Editing a nanobody against a DUF6911 family protein

The target is a DUF6911 family protein from Enterobacteriaceae, possibly one domain of it: MDWKKGTLTLDILNSGDDSAEMLQVRTENDYYLITLGEIVEDEYQVRTYWDSSKPDIGMVILGDYWPESQLTKDCELIVKILKEFFDTGNVSKELLN

The starting nanobody, numbered sequentially rather than by an antibody scheme: QVQLQESGGGLVQPGGSLRLSCAASGFLSGALLTRWYRQAPGEEREFVAFITSKFGSTNYADSVKGRFTISRDNGKNTLYLQMNSLKPEDTAVYFCVAQFDIDTPSWGQGTQVTVSS

Computed backbone of the complex, before any changes:
């Protein structure tokens, strides 16, 4: 198996005139980047995990620079977010903001 | 797909300043983050700076710290790079990058900055 773990993407397509809502998880070296894409007032925007206790130091992951504050090593948190998305079609703002 | 258009590049003397702008067709403050990259001829693209969308936190490559400032004007939906104390080694095409999708960032076309005596 390659060293790269890859990206999981979960889409929700709303009926009517909305665009899809999308949850993405990508991982490398035991770090997780997790985001929820949504349409709010006709604008696409993305909510993410964010740890205010970490500096916004750039970290190279998946071939690009990502802020360390948007990464987590907490796999249990990732599972919790995935389950909430699967069960409800959304994720609370306490988990992704 | 968000469309990005850089401007403000040009020829400048060492020690001079330039301000790059990046206009976007999408809502930049809704992205995960926005970045500046640069690429000199024959070299790989090099990270310059990012600014996070939610809280406006910034980070810089060591080679530009203290000389460059990334900023964003949400009212104009525009990303900026203020470049001061320019050196010949800053010569490159500068790209604006917006990250809405983990796998597929949106790139501008680039603007040339040339620092030469």
């Amino acid at each position: 198996m390659d060293w790269k773990k890859g990206t999981l993407t979960l889409d929700i397509l709303n009926s009517g005139d909305d665009s899809a809502e999308m949850l993405q998880v990508r991982t490398e070296n035991d770090y997780y980047l997790i985001t929820l894409g949504e349409i709010v007032e006709d604008e696409y925007q993305v909510r993410t995990y964010w740890d205010s206790s970490k500096p916004d130091i750039g970290m190279v992951i998946l071939g690009d620079y990502w802020p360390e504050s948007q990464l987590t090593k907490d796999c249990e948190l990732i599972v919790k977010i995935l389950k909430e998305f699967f069960d409800t079609g959304n994720v609370s703002k306490e988990l992704l903001n | 797909q968000v469309q990005l258009q850089e401007s403000g590049g040009g020829l400048v003397q060492p020690g001079g300043s330039l301000r790059l702008s990046c206009a976007a067709s999408g809502f930049l403050s809704g992205a995960l983050l926005t970045r500046w990259y640069r690429q000199a001829p024959g070299e790989e693209r090099e990270f310059v700076a990012f600014i996070t969308s939610k809280f406006g936190s910034t980070n810089y490559a060591d080679s530009v710290k203290g000389r460059f400032t990334i900023s964003r004007d949400n009212g104009k939906n525009t990303l900026y790079l203020q470049m001061n104390s320019l050196k010949p080694e800053d010569t490159a095409v500068y790209f604006c990058v917006a990250q809405f999708d983990i796998d597929t960032p949106s790139w501008g076309q680039g603007t040339q900055v040339t620092v030469s005596s």

All structures and binding outcomes here were computed, and none was measured.

Trial 1 made two edits to the starting design, the initial baseline: F55→I in CDR2 and F100→L in CDR3. F55 had rested on the target's W50, and F100 on its Y44 and V46. Predicted affinity decreased sharply. The variant could not be placed reliably on the target. Both edits removed a flat ring from beside an aromatic target residue, which may have spoiled the fit, but their effects could not be separated.

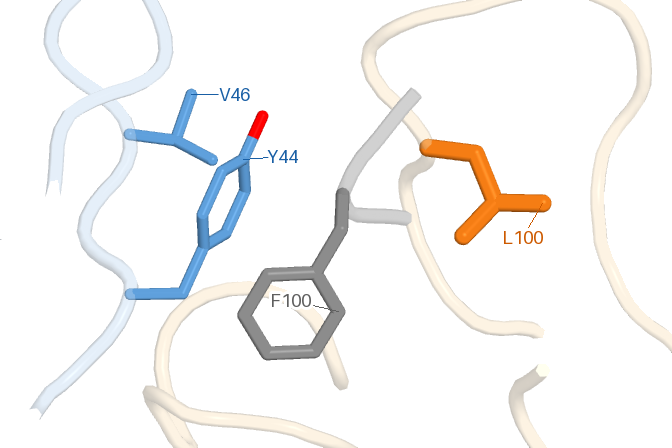
F100→L beside target Y44 and V46, with the old side chain in gray, the new one in orange and target residues in blue. Throughout, dashed lines are the polar contacts of just the one model drawn; the text counts only contacts that most of the models share.

Trial 2 tested D101→G in CDR3, where the aspartate had hydrogen-bonded to the target's Q24. The edit was predicted to be very harmful. The glycine backbone bonded to target R26 and T35, but the binder lost its backbone hydrogen bond from G30 to target V46 and its salt bridge from R35 to target D64. A more flexible CDR3 may have settled differently at the expense of these contacts.

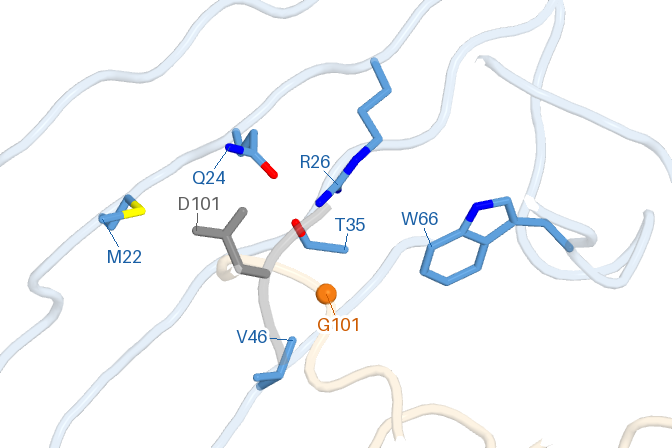
D101→G, with target residues including Q24, R26 and T35.

Trial 3 introduced N59→Y in CDR2. The asparagine had only grazed the target's D56, I57 and G58. Predicted affinity increased, and this variant became the baseline. The tyrosine packed against target I57, G58 and Y65, while binder F27 added a contact with target Q45. The larger ring probably covered surface that asparagine could hardly reach, helped by target G58 having no side chain in the way.

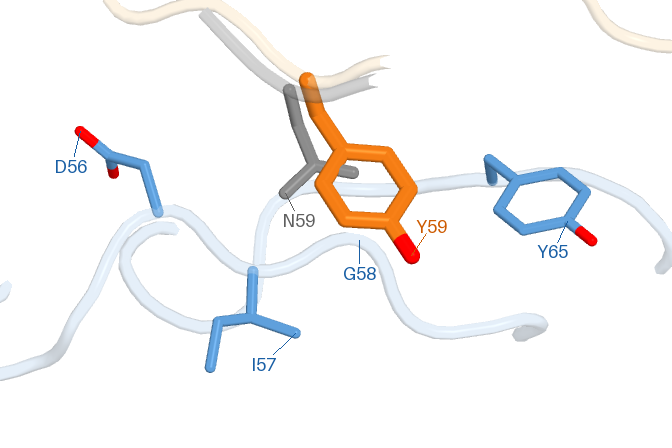
N59→Y beside target D56, I57, G58 and Y65.

Trial 4 paired F50→Y with S57→N, both in CDR2. F50 had lain against the target's G58, Y65, W66 and P67, and S57 had touched and hydrogen-bonded to its D56. Together the edits were predicted to be helpful, and both entered the baseline. Y50 kept the same partners, while N57 retained the bond to D56 and also reached target W50. Binder D103 stopped packing on target T7. These conservative edits may have extended the interface without upsetting it, though neither could be credited alone.

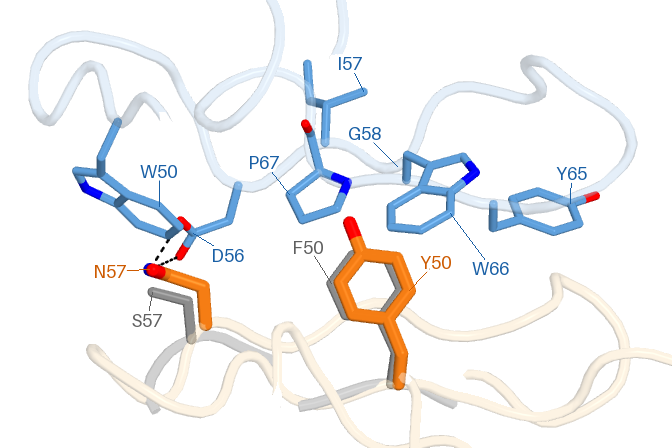
F50→Y and S57→N, with target residues including W50, D56, Y65, W66 and P67.

Trial 5 changed CDR1 with F27→I and L32→Y. F27 had contacted the target's E43 and Q45, and L32 had nestled among its T35, V46, T48 and W66. Predicted affinity was lower than the baseline's. Y32 kept those neighbors and made a backbone hydrogen bond to target Q70, but I27 found no lasting contact. Binder G30 lost its bond to target V46, and binder F100 left target Y44 and V46. Either the smaller residue at 27 or the bulkier one at 32 could have loosened this edge.

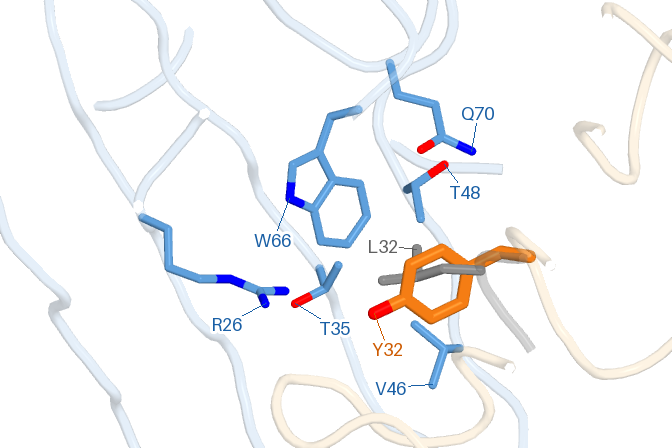
L32→Y, with target residues including T35, V46, T48, W66 and Q70.

In trial 6, F100→E replaced the CDR3 ring that lay on the target's Y44 and V46. This was predicted to be severely damaging, and no dependable bound arrangement emerged. Glutamate probably suited this largely nonpolar patch poorly, since it offers less packing surface and its charge is costly to shield from water.

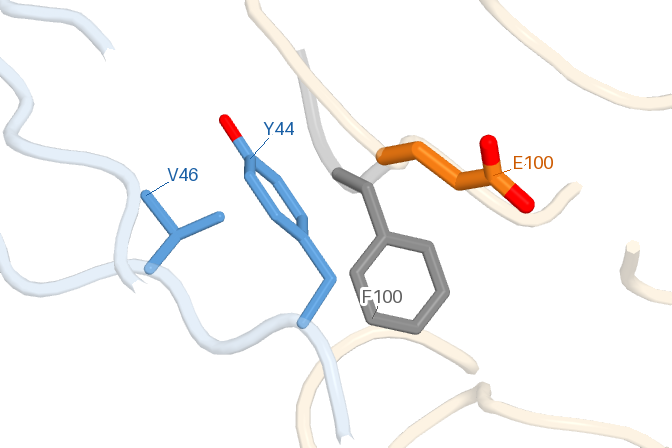
F100→E beside target Y44 and V46, with the variant laid onto the earlier design's pose.

Trial 7 combined K54→R and Y59→L in CDR2. K54 had packed on the target's N97 and hydrogen-bonded to its backbone, while Y59 had covered its I57, G58 and Y65. Predicted affinity fell steeply, and the binder's placement became uncertain. Arginine preserved the charge but has a broader tip, and leucine lacks tyrosine's reach and flat face. Either difference could have been responsible.

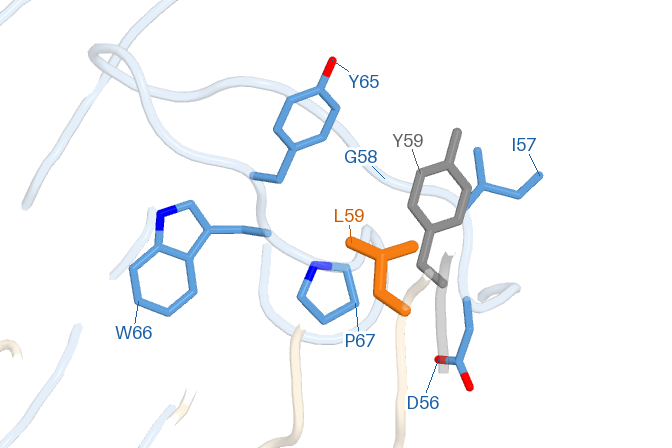
Y59→L, with target residues including I57, G58 and Y65.

Trial 8 made L33→V in CDR1 and Q99→D in CDR3. The binder's L33 had touched the target's W66 and P67, and Q99 had also leaned on W66. The pair was predicted to be highly damaging. V33 reached only W66. D99 formed a salt bridge with target R26 but sat near the like charge of target D64, and the binder's R35 bridge to D64 and G30 bond to target V46 both disappeared. Repulsion, reduced packing or both may have outweighed the new charge pair.

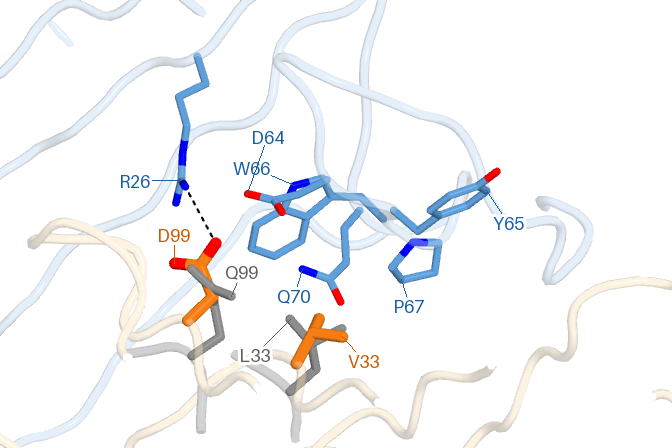
L33→V and Q99→D, with target residues including R26, D64, W66 and P67.

Trial 9 brought together Y59→W in CDR2 and I102→S in CDR3. Y59 had packed on the target's I57, G58 and Y65. I102 had sat against the target's Q24, R26, L33 and T35, with a backbone hydrogen bond to Q24. Predicted affinity was much lower, with no trustworthy model of the complex. Serine may have left a gap where isoleucine had been, or tryptophan may have been too large for its site.

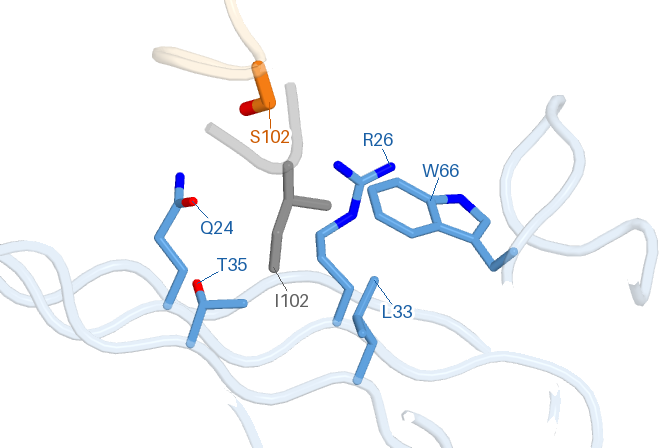
I102→S beside target Q24, R26, L33, T35 and W66, with the variant laid onto the earlier design's pose.

Trial 10 tested T52→S in CDR2, where threonine had contacted the target's W50 and P67. Despite removing only a methyl group, the edit was predicted to be very harmful. The binder had no well-defined position on the target. The methyl may have filled space between the two target rings, or threonine's branching may have steadied the loop.

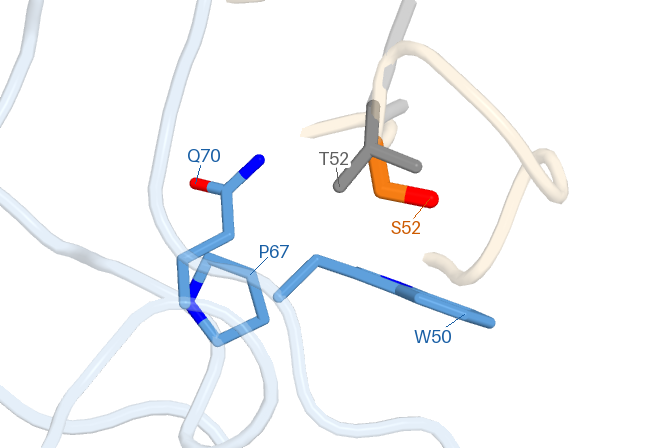
T52→S beside target W50, P67 and Q70.

Trial 11 joined T58→N in CDR2 with D101→W in CDR3. T58 had just brushed the target's D56, and D101 had hydrogen-bonded to its Q24. Predicted affinity decreased greatly. The nanobody took a different pose, in which W101 packed on target M22 and Y44 and hydrogen-bonded to Q24 and Y44, while N58 had no stable contact. The large ring may have been incompatible with the earlier arrangement, although a role for N58 could not be excluded.

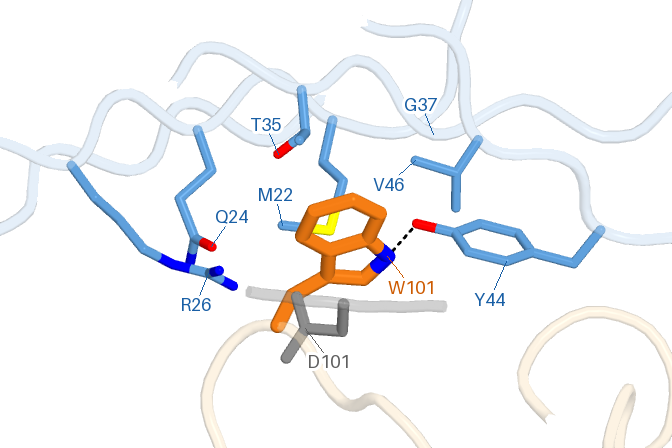
D101→W, with target residues including M22, Q24 and Y44.

Trial 12 made the single CDR1 edit L33→H, replacing the leucine that rested on the target's W66 and P67. It was predicted to be strongly damaging and yielded no convincing complex. Histidine is more polar and rigid than leucine and probably fitted these nonpolar rings less well. The earlier valine variant, though it carried another edit, was also consistent with a need for leucine's shape.

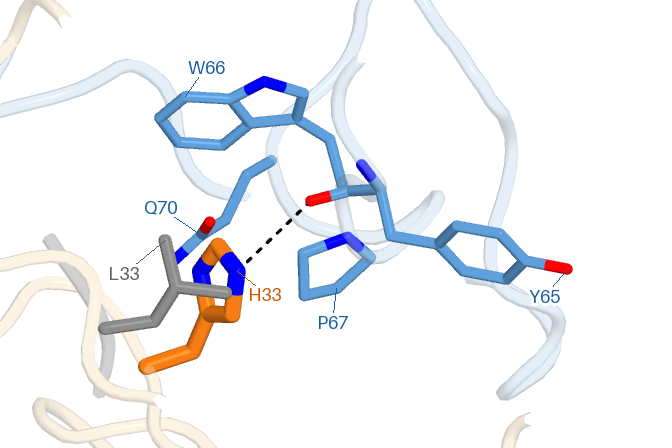
L33→H beside target Y65, W66, P67 and Q70.

In trial 13, I102→Q altered the CDR3 residue lodged against the target's Q24, R26, L33 and T35. Predicted affinity was far below the baseline's, and the docking was too uncertain to assign contacts. Glutamine is much closer to isoleucine in size than serine is, so the site probably called for a branched, nonpolar side chain and not simply for bulk.

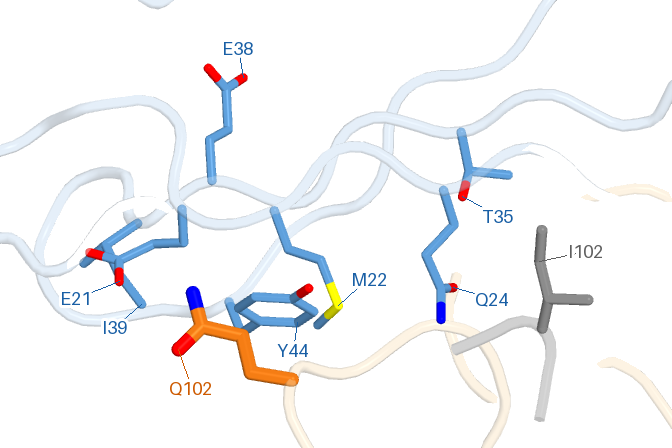
I102→Q, with target residues including M22, Q24 and T35 and the variant laid onto the earlier design's pose.

Trial 14 tested G30→S in CDR1. The glycine had formed a backbone-to-backbone hydrogen bond with V46, in a strand of the target. The edit was predicted to be very harmful. Serine made only glancing contact with target Y44 and V46, binder F100 came away from both, and binder F27 lost target Q45. Glycine probably allowed a close approach or a backbone bend that even a small side chain obstructed.

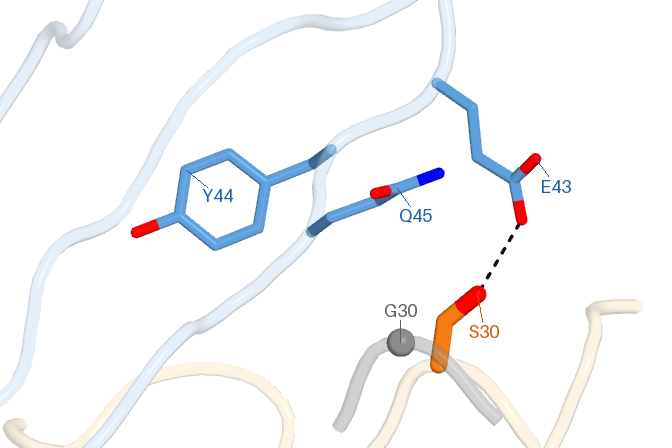
G30→S beside target E43, Y44 and Q45.

Trial 15 introduced Q99→M in CDR3, where glutamine had packed against the target's W66. Predicted affinity dropped a long way. The pose shifted and methionine lay against target D64 instead. Some contacts appeared, but binder F27, G30 and L32 lost their respective links to target Q45, V46 and T35. Since the aspartate variant had also fared poorly, a neutral yet polar residue may suit this spot near target W66, R26 and D64.

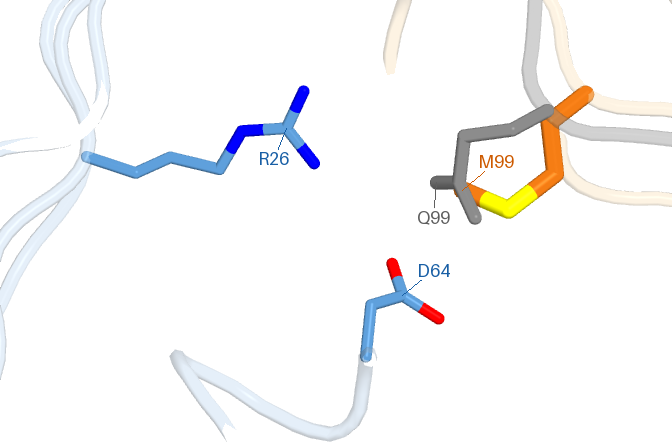
Q99→M beside target R26 and D64, with the old binder laid onto the new pose.

Trial 16 made T34→Q in CDR1, at a position with no persistent target contact. The edit was predicted to be advantageous and joined the baseline. Glutamine did not engage the target either. Binder F27 gained a backbone hydrogen bond to target E43, while binder F100 lost contact with target V46. The contacts did not clearly explain the gain, which may have come from an indirect adjustment of the loop.

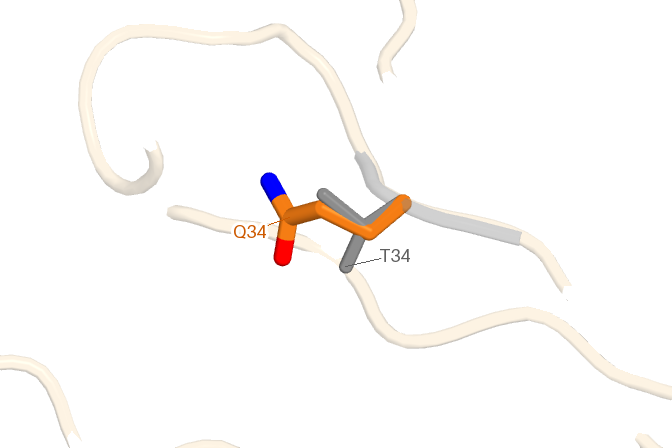
T34→Q, with no target residue close enough to be drawn.

The best design overall carried T34→Q, F50→Y, S57→N and N59→Y. Its predicted affinity was much higher than the starting design's, and its interface was modelled with confidence.

Its sequence was: QVQLQESGGGLVQPGGSLRLSCAASGFLSGALLQRWYRQAPGEEREFVAYITSKFGNTYYADSVKGRFTISRDNGKNTLYLQMNSLKPEDTAVYFCVAQFDIDTPSWGQGTQVTVSS

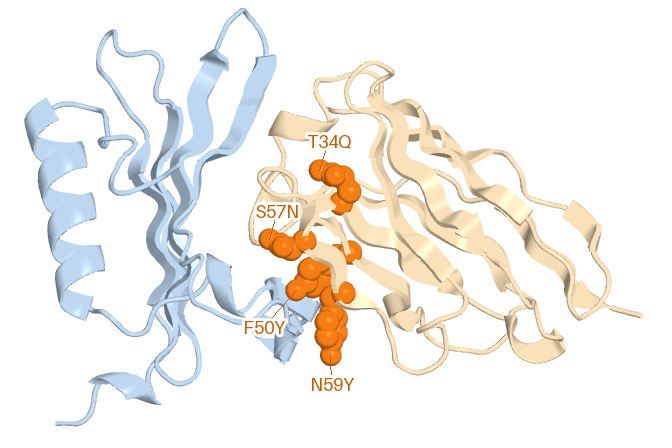
The final complex, with the target in pale blue, the binder in pale orange and side chains that differ from the start as orange spheres.

For this target, the predictions favored close packing around its Y65, W66 and P67, supplied by the binder's L32, L33, Y50, T52 and a neutral, polar Q99. In CDR2, they favored tyrosine at 59 over target I57, G58 and Y65, and Y50 together with N57. Along the target strand from E43 to V46, they favored glycine at binder position 30 for its backbone bond and an aromatic ring at 100. CDR3 did best with D101 bonded to target Q24 and a nonpolar I102 beside it, and glutamine was preferred at 34, away from direct contact. The best model also held salt bridges from binder R35 to target D64 and from binder D103 to target R26, though neither binder residue was edited.

The predictions argued against polar or charged replacements at binder positions 33, 100 and 102, adding a side chain at 30, trimming T52, and putting glycine at 101 or methionine at 99. New local contacts never made up for losing the binder's backbone bond to target V46. The edits predicted to help kept that bond and most of the existing interface while building modestly on it.